The starting design is a 63-residue minibinder whose two helices, joined by a loop, lie against a largely helical surface of a bacterial HTH luxR-type domain-containing protein. Every structure and every verdict on binding here is computed rather than measured.

Target sequence: MQYKNKLKHINIKNGILLLAEKFNLTLSEKKVIYYIAAGLSVKSCSNLLDRNIKTISTQKRSAYRKMAITTDVELIHLMLTEFSISIEIT

Starting design: SKKRNERLKKASLKNFKKNRKAYLKVLKKNGVSDEILDEVDDIIDDFEDNYDDTFRAILEMLQ

Modelled complex:
């Protein structure tokens, strides 16, 4: 079991910027993922972005496909491992 | 409105805490030690303590 890096302060905005660049997310996809990572539901994102909920869901799915994840939990893990914590499971 | 934004903030924080709990459970199930779990827990606590700043930044992105 190894720890490589430890981030004392998580900045979700910087984490999402790195993910968006690495995985070629569109601006719309980046905004949706940023809000999801901060805990907003698809419905809350729909309200904040003034877009219908189906469009938000499609953008979330498109971003998740590009990042090869399927759950919000996996998004949190990916953010932590890309720029703050290396977690190895034994 | 300010009142609606406070409701969204509360709901978003609640959902973030739910996702955090699920994440820590997955880590534990996958054999992550209690020491690592405590460290991850501390890092995420720092984020939650600063959640108001994060939510304000989200609102500012709309402007």
């Amino acid at each position: 079991m190894q720890y490589k890096n430890k981030l004392k302060h998580i900045n979700i905005k910087n984490g999402i910027l790195l993910l968006a660049e690495k995985f070629n997310l569109t601006l719309s996809e980046k905004k949706v993922i940023y809000y999801i990572a901060a805990g907003l539901s698809v419905k809350s994102c729909s309200n904040l972005l003034d877009r219908n909920i189906k469009t938000i869901s499609t953008q979330k799915r498109s971003a998740y496909r590009k990042m090869a994840i399927t759950t919000d939990v996996e998004l949190i893990h990916l953010m932590l491992t890309e720029f703050s914590i290396s977690i190895e499971i034994t | 409105s300010k009142k609606r934004n406070e409701r969204l903030k509360k709901a978003s924080l609640k959902n973030f805490k739910k996702n955090r709990k699920a994440y820590l459970k997955v880590l534990k199930k996958n054999g992550v030690s209690d020491e690592i779990l405590d460290e991850v827990d501390d890092i995420i606590d720092d984020f939650e303590d600063n959640y108001d700043d994060t939510f304000r930044a989200i609102l500012e992105m709309l402007q």

From the binder's first helix, Leu8, Ser12, Asn15 and Phe16 follow the target from Ala38 to Leu48, while Tyr23 rests on a patch around target His77. The second helix lays Ile43 and Phe47 against the target's N-terminal region, and Ile58 and Met61 against target Tyr34. This design is the first running best, and a substitution is carried forward only if it improves on the running best.

What happens with Tyr51Glu, in the binder's second helix?

Prediction: The calculation disfavors it. Tyr51 hydrogen-bonds to the backbone of target Ala38, whereas the glutamate variant has no reliable placement on the target. A shorter, charged side chain probably cannot reproduce that bond.

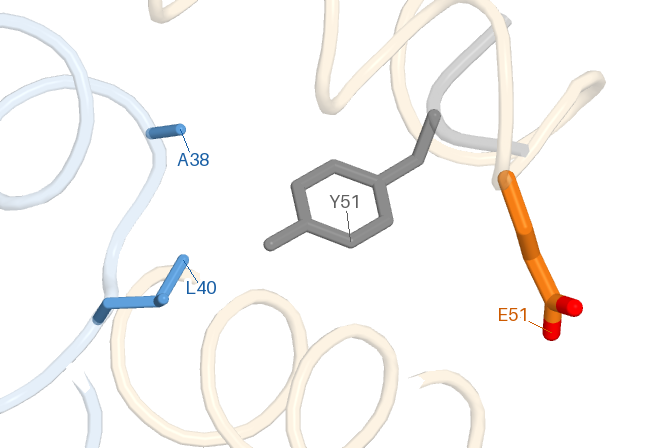
Tyr51Glu, laid onto the earlier design's pose near target Ala38 and Leu40, with the old side chain gray, the new one orange and target residues blue. Here and below, any dashes link polar atoms that lie close in one sampled model; the text counts only contacts that most of the models share.

How does Leu59Arg, further along that helix, fare?

Prediction: It is predicted to weaken binding. Leu59 only grazes target Leu48, yet with arginine the binding arrangement becomes uncertain. A charge may be unwelcome beside this nonpolar spot, though so light a contact explains little.

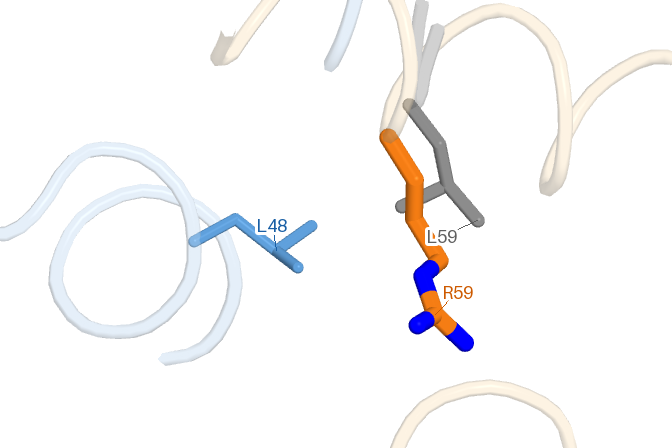
Leu59Arg beside target Leu48.

What does Thr54Phe do in the same helix?

Prediction: This substitution is disfavored. Thr54 sits just within reach of target Tyr34 and Ala38, and no convincing complex emerges with phenylalanine. The ring may need more room than the site offers.

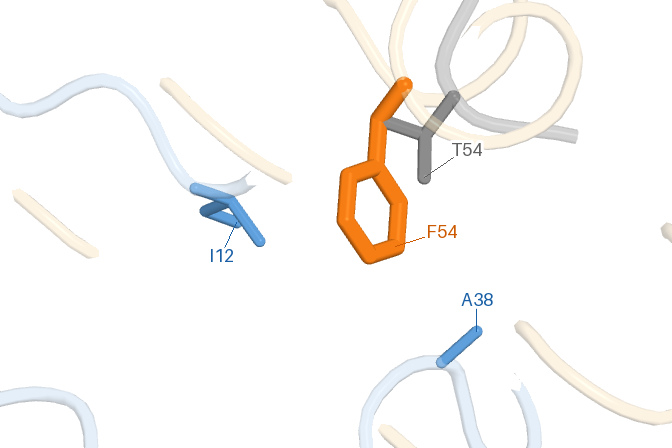
Thr54Phe with target Ile12 and Ala38.

And Ser33Asp, in the binder's loop?

Prediction: Computed binding is essentially unchanged, so serine stays. Its faint touch on target Met1 gives way to no lasting contact for aspartate, while elsewhere binder Leu62 picks up target Leu49. This loop position appears to contribute little directly.

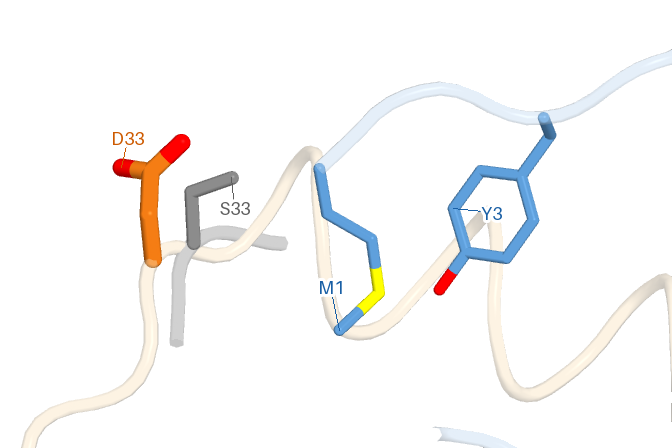
Ser33Asp near target Met1 and Tyr3.

Moving to the first helix, what comes of Phe16Leu?

Prediction: Binding is expected to weaken. Phe16 presses against target Ala38, and the leucine variant cannot be placed with confidence. Both side chains are hydrophobic, which suggests that the ring's size or flat shape matters.

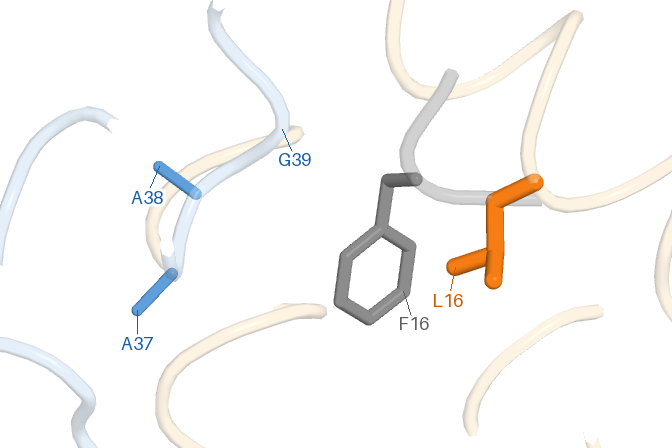
Phe16Leu, overlaid on the earlier design's pose, with target Ala37, Ala38 and Gly39.

What is the effect of Phe55Tyr, in the second helix?

Prediction: The running best is favored over this variant. Phe55 brushes target Leu40, and with tyrosine the pose is in doubt. The added hydroxyl may land in nonpolar surroundings without a hydrogen-bond partner.

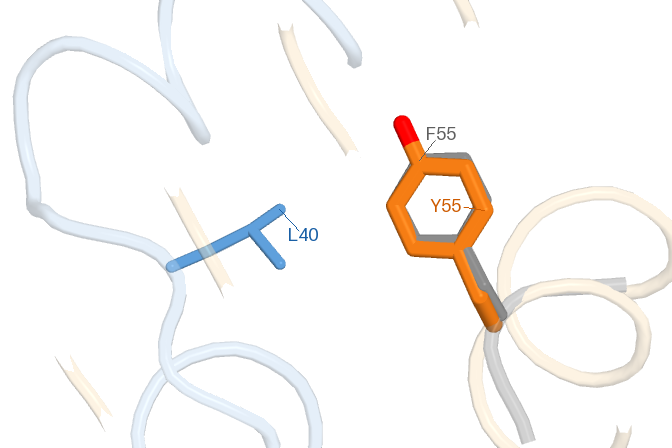
Phe55Tyr beside target Leu40.

Back in the loop, how does Ser33Trp compare?

Prediction: Tryptophan is predicted to weaken binding. Serine's marginal contact with target Met1 is exchanged for a complex too uncertain to interpret. Since aspartate is tolerated here, bulk or hydrophobicity is a likelier problem than the loss of serine.

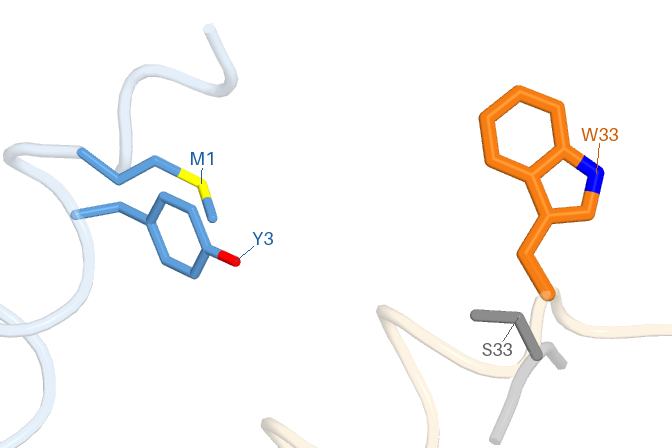
Ser33Trp near target Met1 and Tyr3.

What about Tyr23Met, in the first helix?

Prediction: It is disfavored by the calculation. Tyr23 nestles against target Val73, Ile76, His77 and Leu80 and hydrogen-bonds to His77; the methionine variant finds no dependable fit. Methionine lacks both the broad ring and the hydroxyl, and this trial cannot say which matters more.

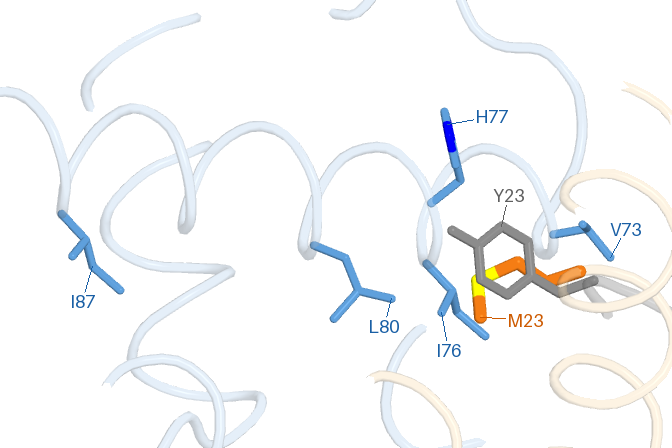
Tyr23Met among target Val73, Ile76, His77, Leu80 and Ile87.

Where does Leu8Ile, early in the first helix, leave the design?

Prediction: It is predicted to strengthen binding and becomes the running best. Leucine lies against target Ser44 and Leu48, while isoleucine lies against Leu40 and Leu48. Branching closer to the backbone seems to give it a more fully hydrophobic seat. Elsewhere, binder Arg4 gains a hydrogen bond to the backbone of target Asn47, and binder Leu62 meets target Leu49.

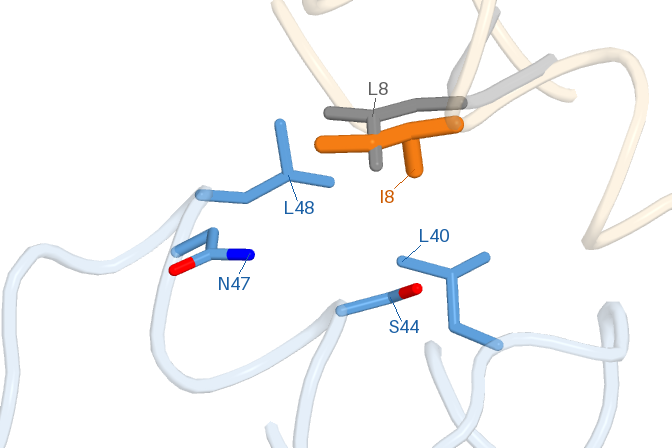
Leu8Ile with target Leu40, Ser44, Asn47 and Leu48.

What follows from Ile8Lys at the same position?

Prediction: The calculation strongly disfavors it, and Ile8 stays. In place of isoleucine's fit against target Leu40 and Leu48, there is no trustworthy pose. Partly burying a charge between leucines is a plausible cost.

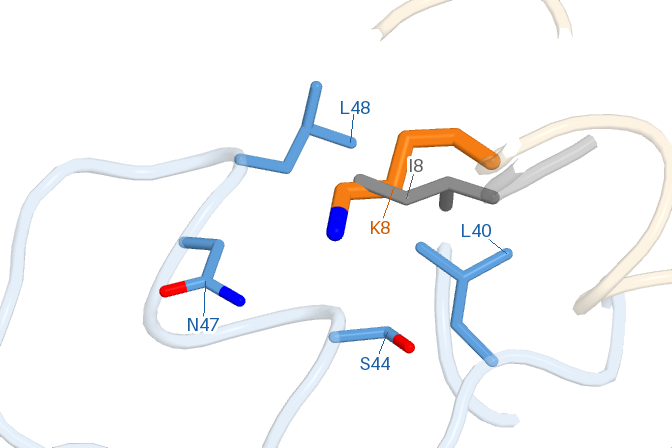
Ile8Lys with target Leu40, Ser44, Asn47 and Leu48.

One helical turn along, how does Ser12Val do?

Prediction: Much weaker binding is expected. Ser12 sits against target Leu40, and valine leaves the binder's placement unresolved. Although a leucine neighbor might seem to invite a hydrophobic partner, the gap may be too narrow for a branched side chain.

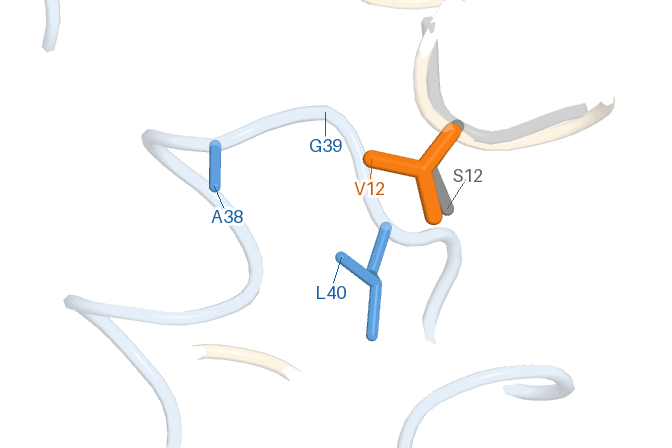
Ser12Val, overlaid on the earlier design's pose, with target Ala38, Gly39 and Leu40.

What does Asn5Tyr do near the binder's N terminus?

Prediction: It is heavily disfavored. Asn5 only skims target Leu48, and the tyrosine variant has no well-defined position on the target. The contacts do not explain so large an effect.

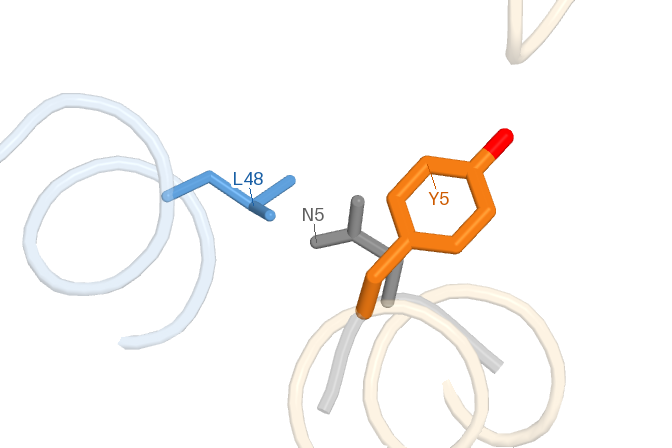
Asn5Tyr beside target Leu48.

How does the second helix respond to Phe47Leu?

Prediction: The calculation favors this substitution, and it joins Ile8 in the running best. Phenylalanine contacts target Ile12, whereas leucine reaches Ile10, Asn11 and Ile12. Binder Tyr51 also gains packing against target Ala38. The smaller side chain may let the helix settle more closely against this stretch of the target.

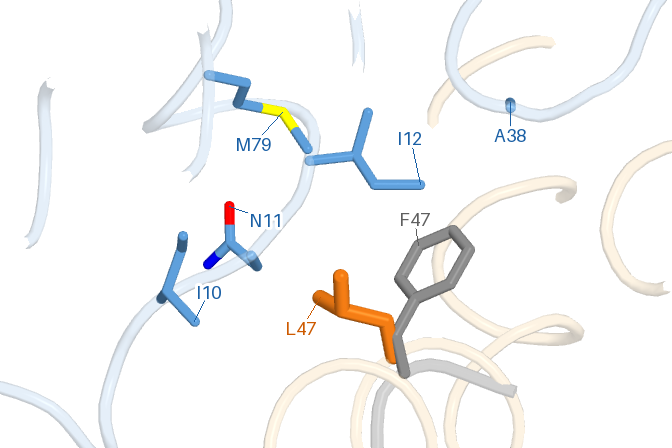
Phe47Leu with target Ile10, Asn11, Ile12, Ala38 and Met79.

What is the result of Asn19Leu, in the first helix?

Prediction: Binding is predicted to strengthen, so Leu19 is carried forward. Asparagine rests on target Ile76 and leucine on target Asp72, while binder Thr54 gains contact with target Ile12. Aspartate is no obvious partner for leucine, so the benefit may come from better shape fit or from leucine's greater tendency to form a helix.

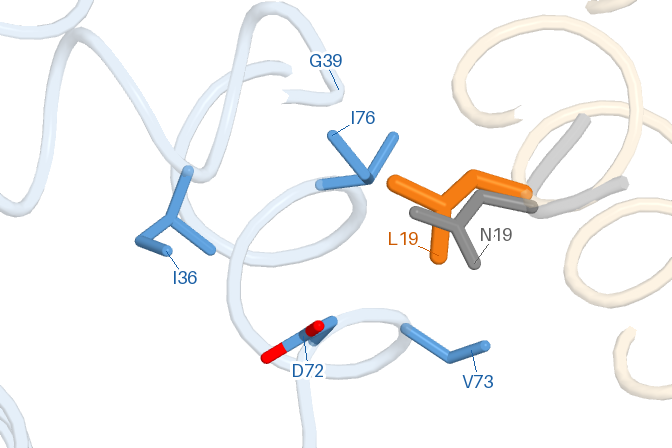
Asn19Leu with target Ile36, Gly39, Asp72, Val73 and Ile76.

And Ala57Asp, late in the second helix?

Prediction: Aspartate is favored and enters the running best. Alanine hardly reaches target Tyr34, but aspartate hydrogen-bonds to it and lies against target Lys13, forming a salt bridge. Binder Thr54 also settles against Tyr34. A carboxylate probably suits this spot because a positive charge and a hydrogen-bond donor are both within reach.

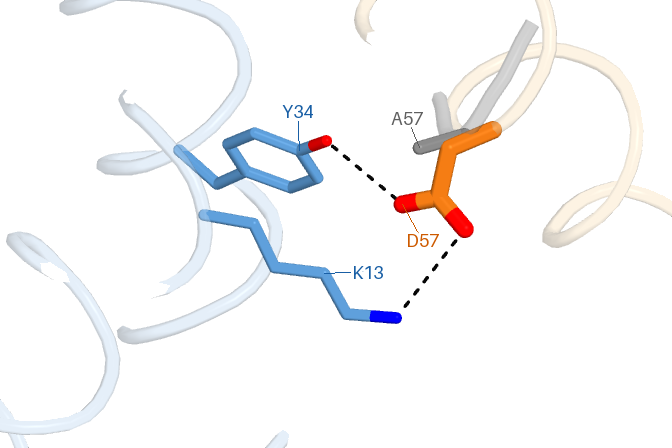
Ala57Asp with target Lys13 and Tyr34.

Returning to binder position 47, what happens with Leu47Arg?

Prediction: It is predicted to weaken binding sharply, and leucine stays. Of leucine's contacts with target Ile10, Asn11 and Ile12, arginine keeps only Ile10. Binder Leu19 gains target Val73, but binder Val40 and Tyr51 lose their packing against target Ile87 and Ala38, respectively. A long, charged side chain seems to fit this largely nonpolar site poorly and to disturb its neighbors.

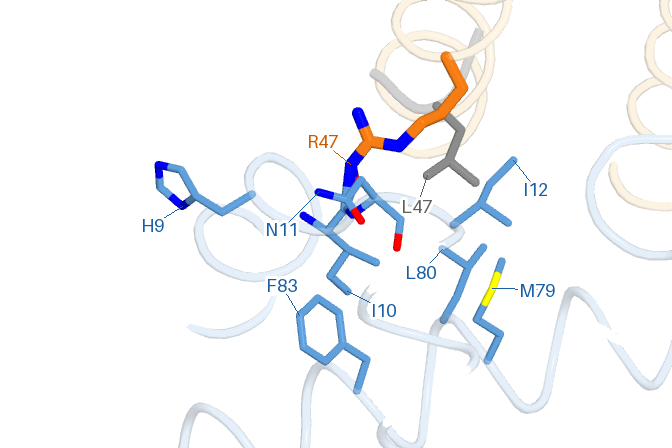
Leu47Arg with target His9, Ile10, Asn11, Ile12, Met79, Leu80 and Phe83.

How does Leu59Tyr, near the binder's C terminus, turn out?

Prediction: The running best is favored by a wide margin. Leucine's light touch on target Leu48 disappears, and tyrosine finds no stable partner. Binder Ile43 gains target Ile85, but binder Ile8 no longer packs against target Leu40, nor binder Tyr51 against target Ala38. With arginine also disfavored here, Leu59 may act indirectly, perhaps by holding the binder's helices in register.

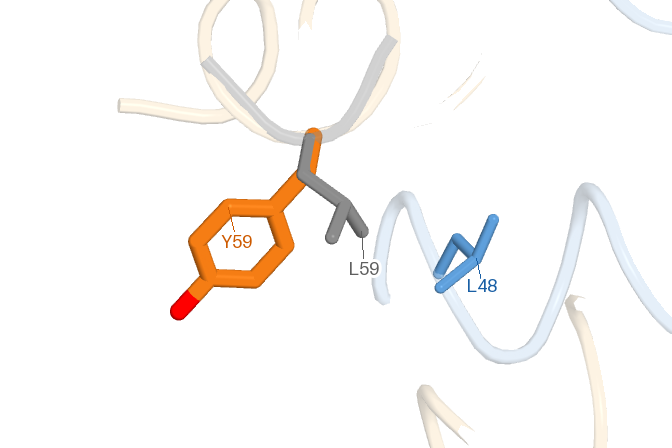
Leu59Tyr beside target Leu48.

The best design overall is Leu8Ile + Asn19Leu + Phe47Leu + Ala57Asp. The calculation favors it far above the starting design, and its interface is predicted with confidence.

Final design: SKKRNERIKKASLKNFKKLRKAYLKVLKKNGVSDEILDEVDDIIDDLEDNYDDTFRDILEMLQ

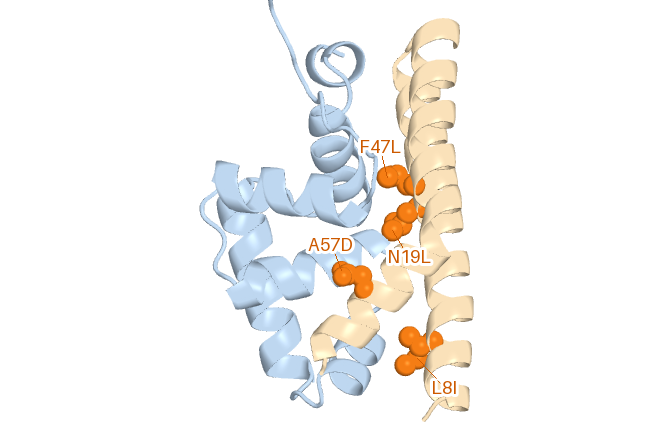
The whole final complex, with the target pale blue, the binder pale orange and the side chains that differ from the start as orange spheres.

So what does this target want from a binder? Along the first helix, the predictions favor isoleucine at position 8 against target Leu40 and Leu48, a small serine at 12, phenylalanine at 16 over target Ile12 and Ala38, and leucine at 19, which in the final complex meets target Asp72 and Ile76. At 23 they favor tyrosine, which covers a hydrophobic patch while hydrogen-bonding to target His77.

Along the second helix, they favor leucine at 47 against target Ile10 through Ile12, tyrosine at 51 for the backbone of target Ala38, a compact threonine at 54, and aspartate at 57 facing target Lys13 and Tyr34. Binder Ile58, Met61 and Leu62 extend the modelled interface over the target's Tyr34, Tyr35 and Leu48 region, although no trial varies them.

The predictions argue against the charged residues tried at binder positions 8, 47, 51 and 59, against giving up the rings at 16 and 23, and against added bulk at 5, 12, 54, 55 and 59 or tryptophan at 33. A side chain that scarcely meets the target is not necessarily free to grow. What the predictions favor is closely fitted hydrophobic packing, with charge placed where the target offers a partner for it.